Designing a minibinder against a DUF4142 domain-containing protein

The target is a DUF4142 domain-containing protein from Alphaproteobacteria, and the chain used here may be a single domain of it.

Target sequence: MMTDQDHKHTGLRQTADKLQDTLGGMHGRVKAKTLGSHSGEAFAKNAAIGDIYEITAARMALRRSRSDSVREAARKMIDDHTTATHQLRSAYRMSETAGLPELPTEVDMRRRKMLEHLEAAPDEKFDDTYLDQQVLAHKETVDLMTGYASSGDNWQLRSVAESTAPVVQRHLAMMEKLHATL

The binder is a minibinder of 64 residues.

Starting sequence: RRYTRREQDEAGRLMARYYRFLNRMSVTSDRIWDLFDRILDYIDAGGDVDRIRRLFEDFERYAR

Structure prediction before any mutation:
Amino acid sequence: MMTDQDHKHTGLRQTADKLQDTLGGMHGRVKAKTLGSHSGEAFAKNAAIGDIYEITAARMALRRSRSDSVREAARKMIDDHTTATHQLRSAYRMSETAGLPELPTEVDMRRRKMLEHLEAAPDEKFDDTYLDQQVLAHKETVDLMTGYASSGDNWQLRSVAESTAPVVQRHLAMMEKLHATL
Amino acid sequence: RRYTRREQDEAGRLMARYYRFLNRMSVTSDRIWDLFDRILDYIDAGGDVDRIRRLFEDFERYAR
């Protein structure tokens, strides 16, 4: 059994992690609404990283969560973000993306920290931490997809953003609802 | 061959429509993805947009 001091240190760590993830998500939304809404390179990079984060986090949720509803949501995240990755890769091989850098195959530092924070969450806090991150991440991804669909510079990548936007909007609504019932 | 803006808009709408179809189907089949990518190759080559529409319609019937 953890001592009172151990509970206090764990609680402070969880609070600091949540603040870092929240601030990171706020900055990510600013970038999604600016560079990510106009540059195909920025859009594709952030979309690819977002999919990797979502699949990785969802696999962790399948291992750690005892909630049927959270596990069901996690399976849907794996399925939908795997499809989204395929769509992005299909578009990224077309001629209008010639000269752009290869898509990332790993998350960036910010998402790596989010995954570390999720892994570190105590079992009793895991679902709340996961769903909190899902809301943050999906708000960012909705801004990215809707922004690039509207203002993006690459017509083939805009088609990906247009098709993905309603998917991630439904994900956000689902995760907000699920989070509110825990 | 490069598309005009009108051709880009129409091909782009078709691409988005069938990306949404693939989302609804939760497609994992390499064969279905390969066929879809062949239609994208035809778009990339500047293929006739009316023919592209028919190819996507055939693809949808096959993939269902």

The site spans two helical stretches of the target. One carries His86, Gln87, Ser90 and Arg93 and runs into a loop holding Met94, Ser95 and Glu96. The other carries Trp155, Gln156, Ser159, Val160, Glu162, Ser163 and Val167. The binder's first helix lies mainly along the Trp155 stretch, and its second helix runs from the target's His86 to the loop. Every structure and binding outcome described here comes from prediction, and none has been measured.

Trial 1. D37E gives a predicted gain in affinity over the starting design. In the binder's second helix, Asp37 makes a hydrogen bond to target Ser90 and a salt bridge to target Arg93. Glu37 instead rests against both residues and makes a backbone hydrogen bond with Arg93. Elsewhere, binder Tyr19 gains a hydrogen bond to Ser90, binder Ile43 reaches target Trp155, and binder Arg38 no longer sits close to the like charge of Arg93. Glutamate keeps the negative charge and adds a methylene, which may let the surrounding side chains settle more comfortably. D37E is carried forward, making this the best design so far.

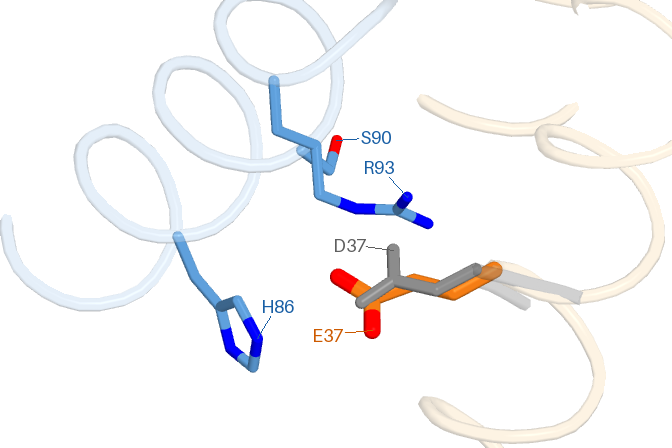
Close-up of D37E with target His86, Ser90 and Arg93, showing the old side chain in gray, the new one in orange and the target's residues in blue. Here and below, any dashes link polar atoms that lie close in one sampled model; the text goes by what most predictions agree on, which may be fewer bonds.

Trial 2. In the presence of A11M, predicted binding appears greatly diminished. Ala11, in the binder's first helix, touches target Trp155, and Met11 does too. Farther away, binder Glu37 loses its packing against target Arg93 and gains a hydrogen bond to target Ser90, while binder Tyr19 loses its bond to that serine. Methionine often suits an aromatic neighbor, but here its length may be more than the space beside the indole ring allows. The mutation is dropped.

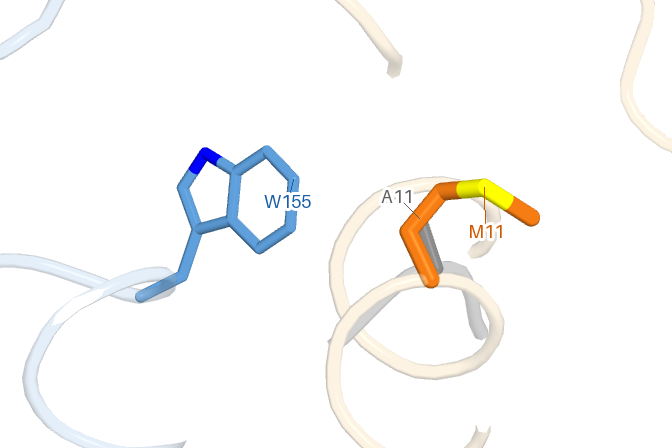
Close-up of A11M with target Trp155.

Trial 3. The D9A variant is set against the best design so far, and its predicted binding is essentially indistinguishable. Position 9, in the binder's first helix, makes no lasting contact with the target as either aspartate or alanine, which probably explains why removing the charge matters so little. Binder Glu37 loses its packing against target Arg93 without evident cost. Asp9 stays.

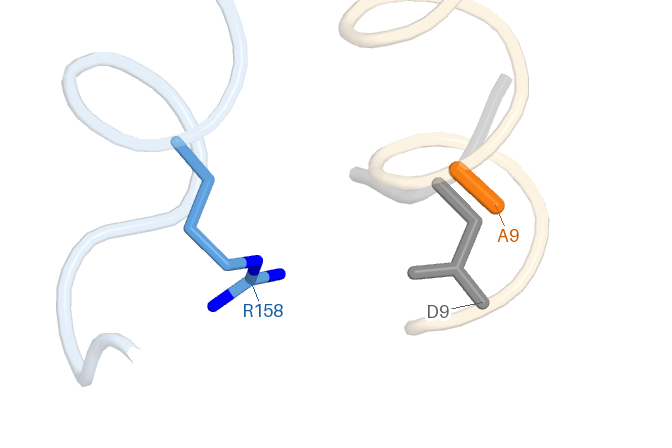
Close-up of D9A with target Arg158.

Trial 4. M15W/A16L/D44Y pushes predicted binding sharply downward. Before the change, Met15 in the binder's first helix nestles among target Met94, Trp155, Gln156 and Ser159, and its neighbor Ala16 lies against Ser159 and Glu162. Asp44, in the second helix, touches target Met94 and hydrogen bonds to both the side chain and backbone of Ser95. The variant cannot be placed reliably on the target, so its contacts are unknown. All three replacements are bulkier, and crowding is a plausible cause, though no single mutation can be blamed. None is kept.

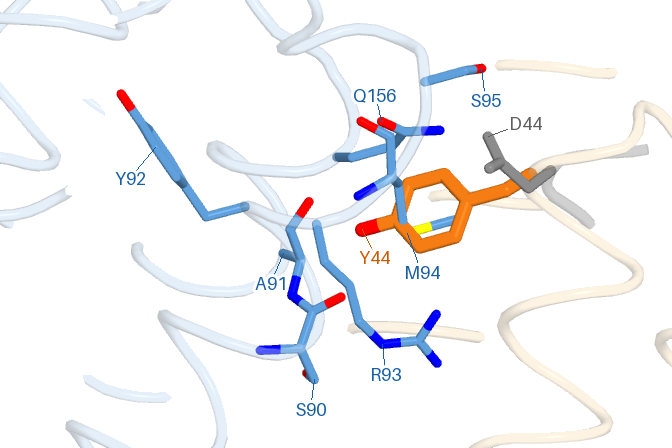
Close-up of D44Y, overlaid on the earlier design's pose, with target residues including Arg93, Met94, Ser95 and Gln156.

Trial 5. S29P brings no real departure in predicted affinity from the best design so far. Position 29 lies in the loop between the binder's first two helices, and neither serine nor proline engages the target there. Binder Glu37 again loses its packing against target Arg93. Proline restricts the backbone, which this part of the loop seems to tolerate without benefit. Ser29 is retained.

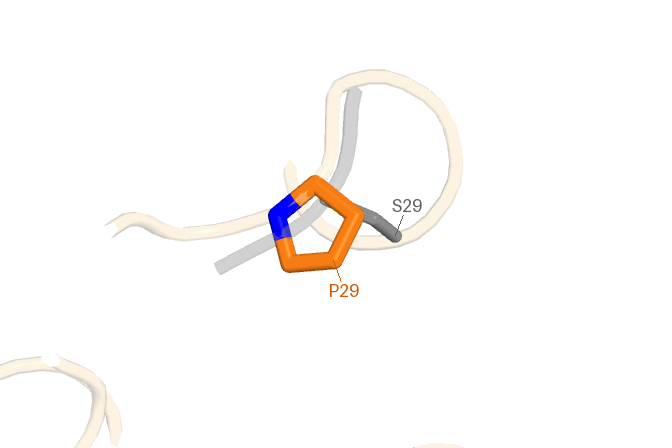
Close-up of S29P, with no target residue near enough to be drawn.

Trial 6. With Y19Q/R20A/D44Q, modelled binding appears much weaker. Tyr19, in the binder's first helix, bridges the two halves of the site. It lies against target Gln87, Ser159, Val160 and Ser163, with a backbone hydrogen bond involving Gln87 and a further hydrogen bond to Ser90. Binder Arg20 leans on Ser163, and binder Asp44 holds Ser95 in the target loop. No dependable arrangement of the complex emerges for the variant. Losing a broad aromatic ring, a long side chain and a charged hydrogen bond acceptor together probably removes too much support, but their shares cannot be separated. The set is discarded.

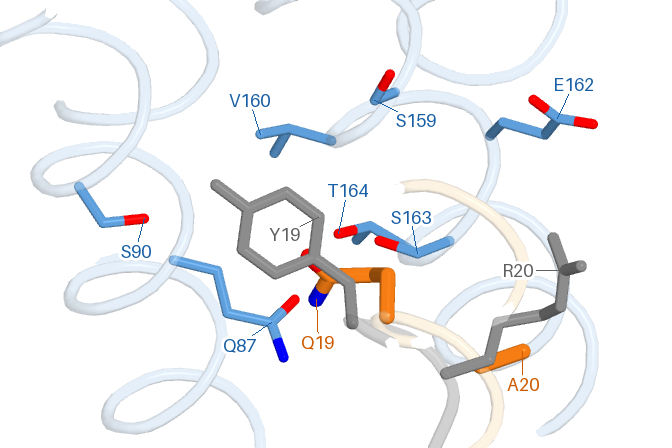
Close-up of Y19Q/R20A, overlaid on the earlier design's pose, with target residues including Gln87, Ser90, Ser159, Val160 and Ser163.

Trial 7. Set against the best design so far, the A11V variant has about the same predicted binding. Like alanine, valine at this first-helix position touches target Trp155. Binder Ile43 loses its contact with that tryptophan, and binder Glu37 no longer rests against target Arg93. Read alongside A11M, this suggests room for a compact hydrophobic side chain but not for a long one. With nothing gained, Ala11 stays.

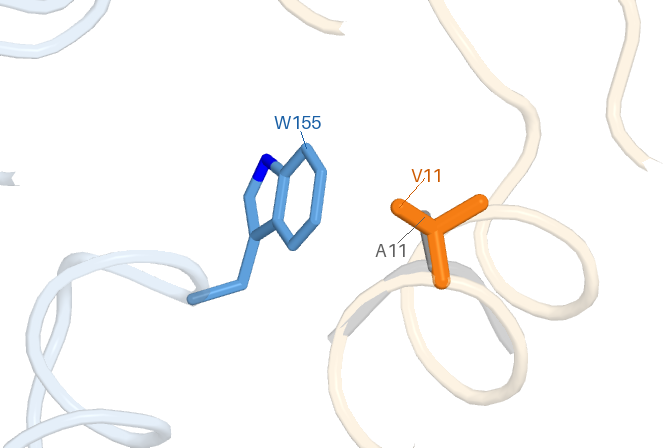
Close-up of A11V with target Trp155.

Trial 8. Q8V drives predicted binding far downward. Gln8 sits about a turn before Ala11 in the binder's first helix and also lies against target Trp155. Val8 keeps that contact and nothing else shifts, so the contacts do not explain the loss. One possibility is that a short, branched side chain covers the indole less well than the longer, flexible glutamine. The mutation is not kept.

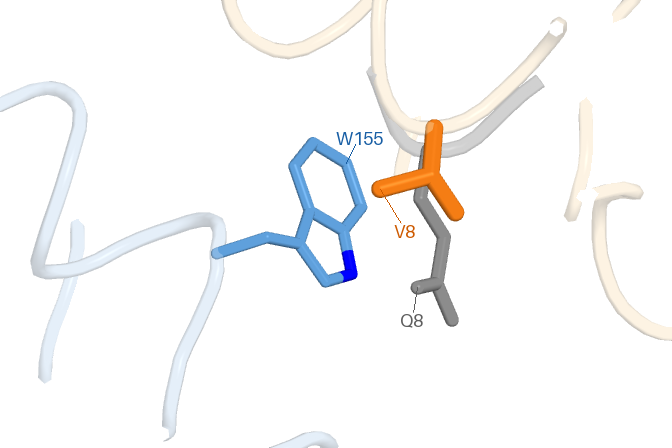
Close-up of Q8V with target Trp155.

Trial 9. Q8N shows a decline in predicted affinity from the best design so far, though a smaller one than Q8V. Binder Asn8 still touches target Trp155, and again the contacts offer no explanation. Asparagine keeps the amide but is a methylene shorter, so the amide alone seems insufficient. Both replacements also favor helices less than glutamine does, leaving reach and helix stability as possible causes. Gln8 remains.

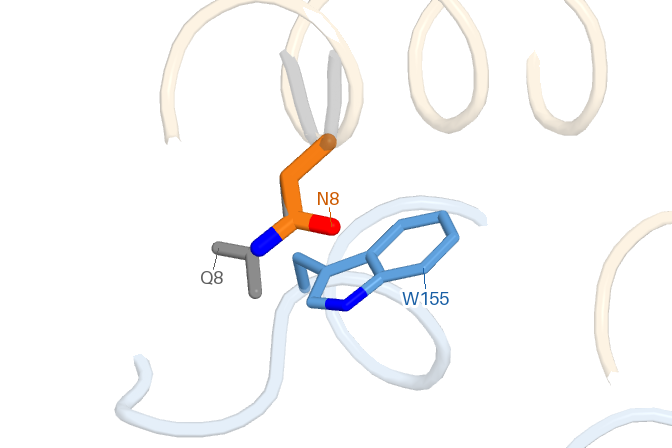
Close-up of Q8N with target Trp155.

Trial 10. In the presence of Q8M/D41E/I43R, computed binding falls steeply. Besides Gln8 against target Trp155, this changes two residues in the binder's second helix: Asp41, which forms a salt bridge with target Arg93, and Ile43, which touches target Met94 and Trp155. The prediction finds no trustworthy placement for the variant. Arginine at position 43 would bring a charge between two hydrophobic side chains, a plausible liability, but the other mutations may contribute as well. All three are dropped.

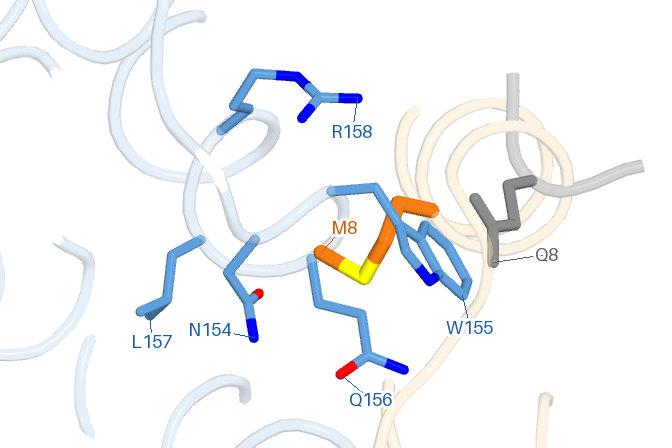
Close-up of Q8M, overlaid on the earlier design's pose, with target Asn154, Trp155, Gln156, Leu157 and Arg158.

Trial 11. The A16M variant is compared with the best design so far, and its predicted binding is far inferior. Ala16, in the binder's first helix, lies against target Ser159 and Glu162. Met16 keeps both and extends to Ser163. Binder Arg20 gains a hydrogen bond to the backbone of Glu162, while binder Ile43 loses touch with target Trp155. The added contacts bring no benefit, perhaps because a large side chain wedges apart helices that otherwise sit close together. That reading also fits the variant containing A16L. Ala16 is retained.

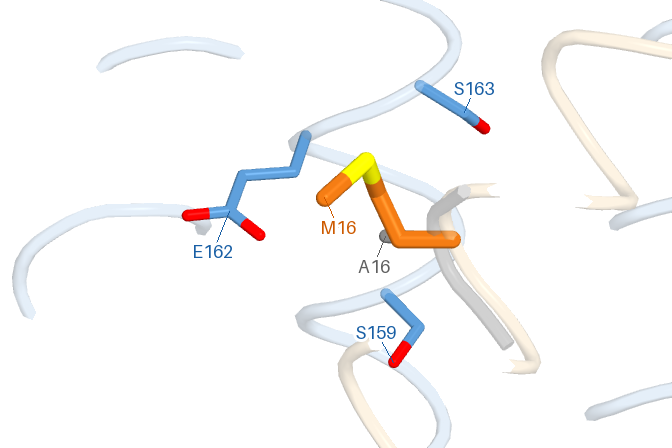
Close-up of A16M with target Ser159, Glu162 and Ser163.

Trial 12. L40K sends predicted binding a long way down. Leu40, in the binder's second helix, fits against target Ser90 and Met94, whereas Lys40 reaches only Met94. Binder Trp33 loses its hydrogen bond to target His86 and its contact with Gln87, and binder Tyr19 loses its bond to Ser90. New hydrogen bonds from binder Glu37 to Ser90 and from binder Asp44 to target Gln156 do not compensate. A positive charge is probably ill suited to this spot beside Met94 and near target Arg93, and it seems to unsettle the rest of the helix. Leu40 stays.

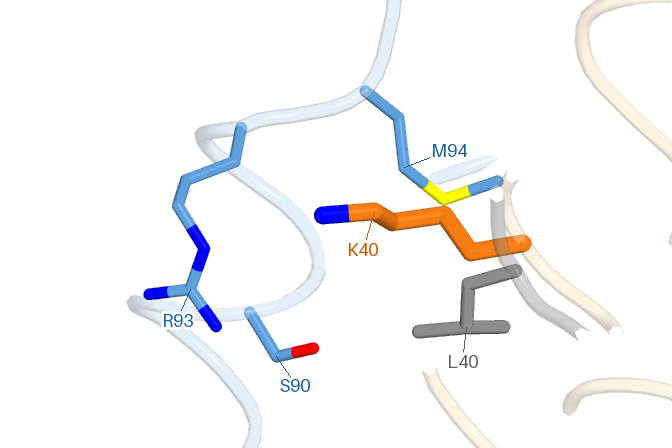
Close-up of L40K with target Ser90, Arg93 and Met94.

Trial 13. A11W/G12L/E37W brings a large decline in predicted affinity. In the best design so far, binder Ala11 touches target Trp155, binder Gly12 makes a backbone hydrogen bond with target Ser159, and binder Glu37 lies against target Ser90 and Arg93. How the variant would sit on the target is too uncertain to describe. Large side chains at positions 11 and 12 could hold the first helix away, and tryptophan at position 37 removes the negative charge beside Arg93. Any of these could be responsible, and none of the mutations is carried forward.

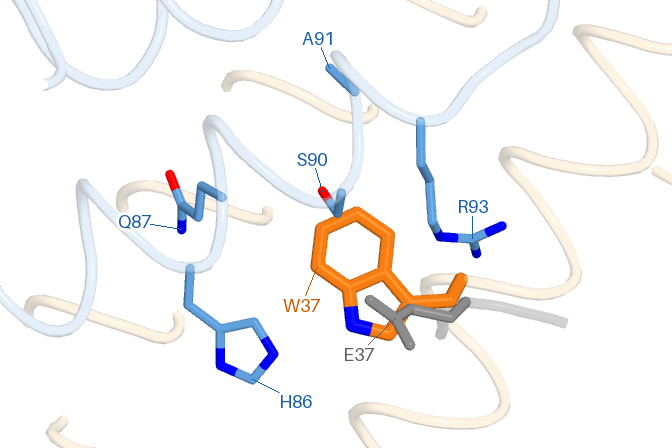
Close-up of E37W, overlaid on the earlier design's pose, with target His86, Gln87, Ser90, Ala91 and Arg93.

Trial 14. With E10Q/S26P/T28V, predicted binding appears enhanced. Position 10 is in the binder's first helix, and positions 26 and 28 are in the loop after it. None makes a persistent contact with the target before or after mutation, so the contacts do not account for the gain. Proline and valine might steady the loop that sets the two helices in place, or removing a negative charge might help, but the effects are not isolated. All three join D37E in the new best design so far.

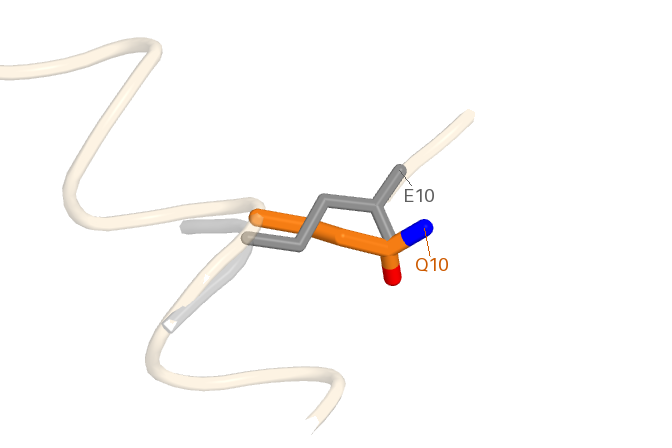
Close-up of E10Q, with no target residue near enough to be drawn.

Trial 15. The A11V/I32T/F36H variant is set against the best design so far, and its predicted binding is inferior. Binder Val11 still touches target Trp155. In the binder's second helix, position 32 stays clear of the target and position 36 only grazes target Ser90, both before and after. Binder Met15 loses contact with target Met94 and Ser159, and binder Tyr19 loses its hydrogen bond to Ser90. Binder Glu37 gains a bond to that serine, and binder Trp33 reaches target Thr83. Since A11V alone made little difference on the earlier design, suspicion falls on the two polar replacements, which may loosen the binder's own hydrophobic packing. The set is dropped.

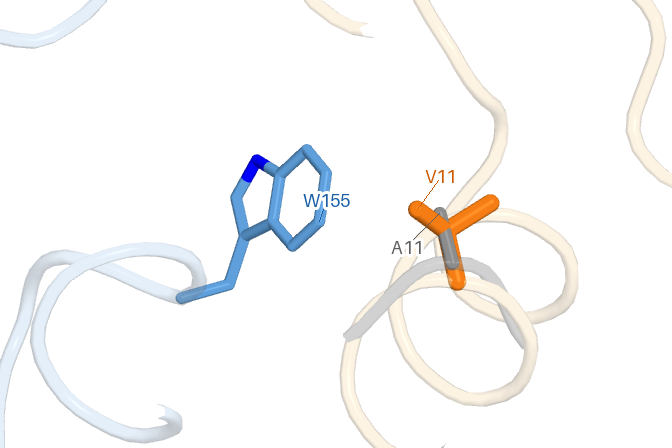
Close-up of A11V with target Trp155.

The best design overall comes from trial 14 and carries E10Q/S26P/T28V/D37E. It is predicted to bind far better than the starting design, and its interface is modelled with confidence.

Final sequence: RRYTRREQDQAGRLMARYYRFLNRMPVVSDRIWDLFERILDYIDAGGDVDRIRRLFEDFERYAR

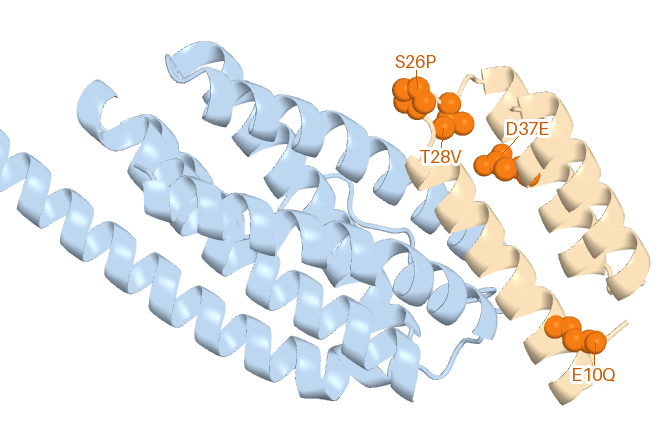
The whole final complex, with the target in pale blue, the binder in pale orange and the side chains that differ from the start as orange spheres.

Along the target's Trp155 helix, the predictions favor a close fit. Binder Tyr3, Gln8, Ala11, Met15 and Ile43 gather around the tryptophan, with glutamine preferred to valine or asparagine at position 8, and alanine or valine to methionine at position 11. Gly12 and Ala16 keep the binder compact against target Ser159. Binder Met15 and Tyr19 span both halves of the site, and Asn23 hydrogen bonds to target Gln87 and the backbone of Ser163, although these residues were never changed on their own.

On the other half, the favored design sets binder Trp33 against target His86 and Gln87, and hydrophobic Leu40 and Ile43 against Met94. Acidic Glu37 and Asp41 both form salt bridges with target Arg93 in the final model, and Asp44 hydrogen bonds to Ser95. Away from the interface, the predictions favor Gln10, Pro26 and Val28 as a set. They disfavor long side chains at positions 11 and 16, lysine at position 40 and, less certainly, polar replacements for binder Ile32 and Phe36.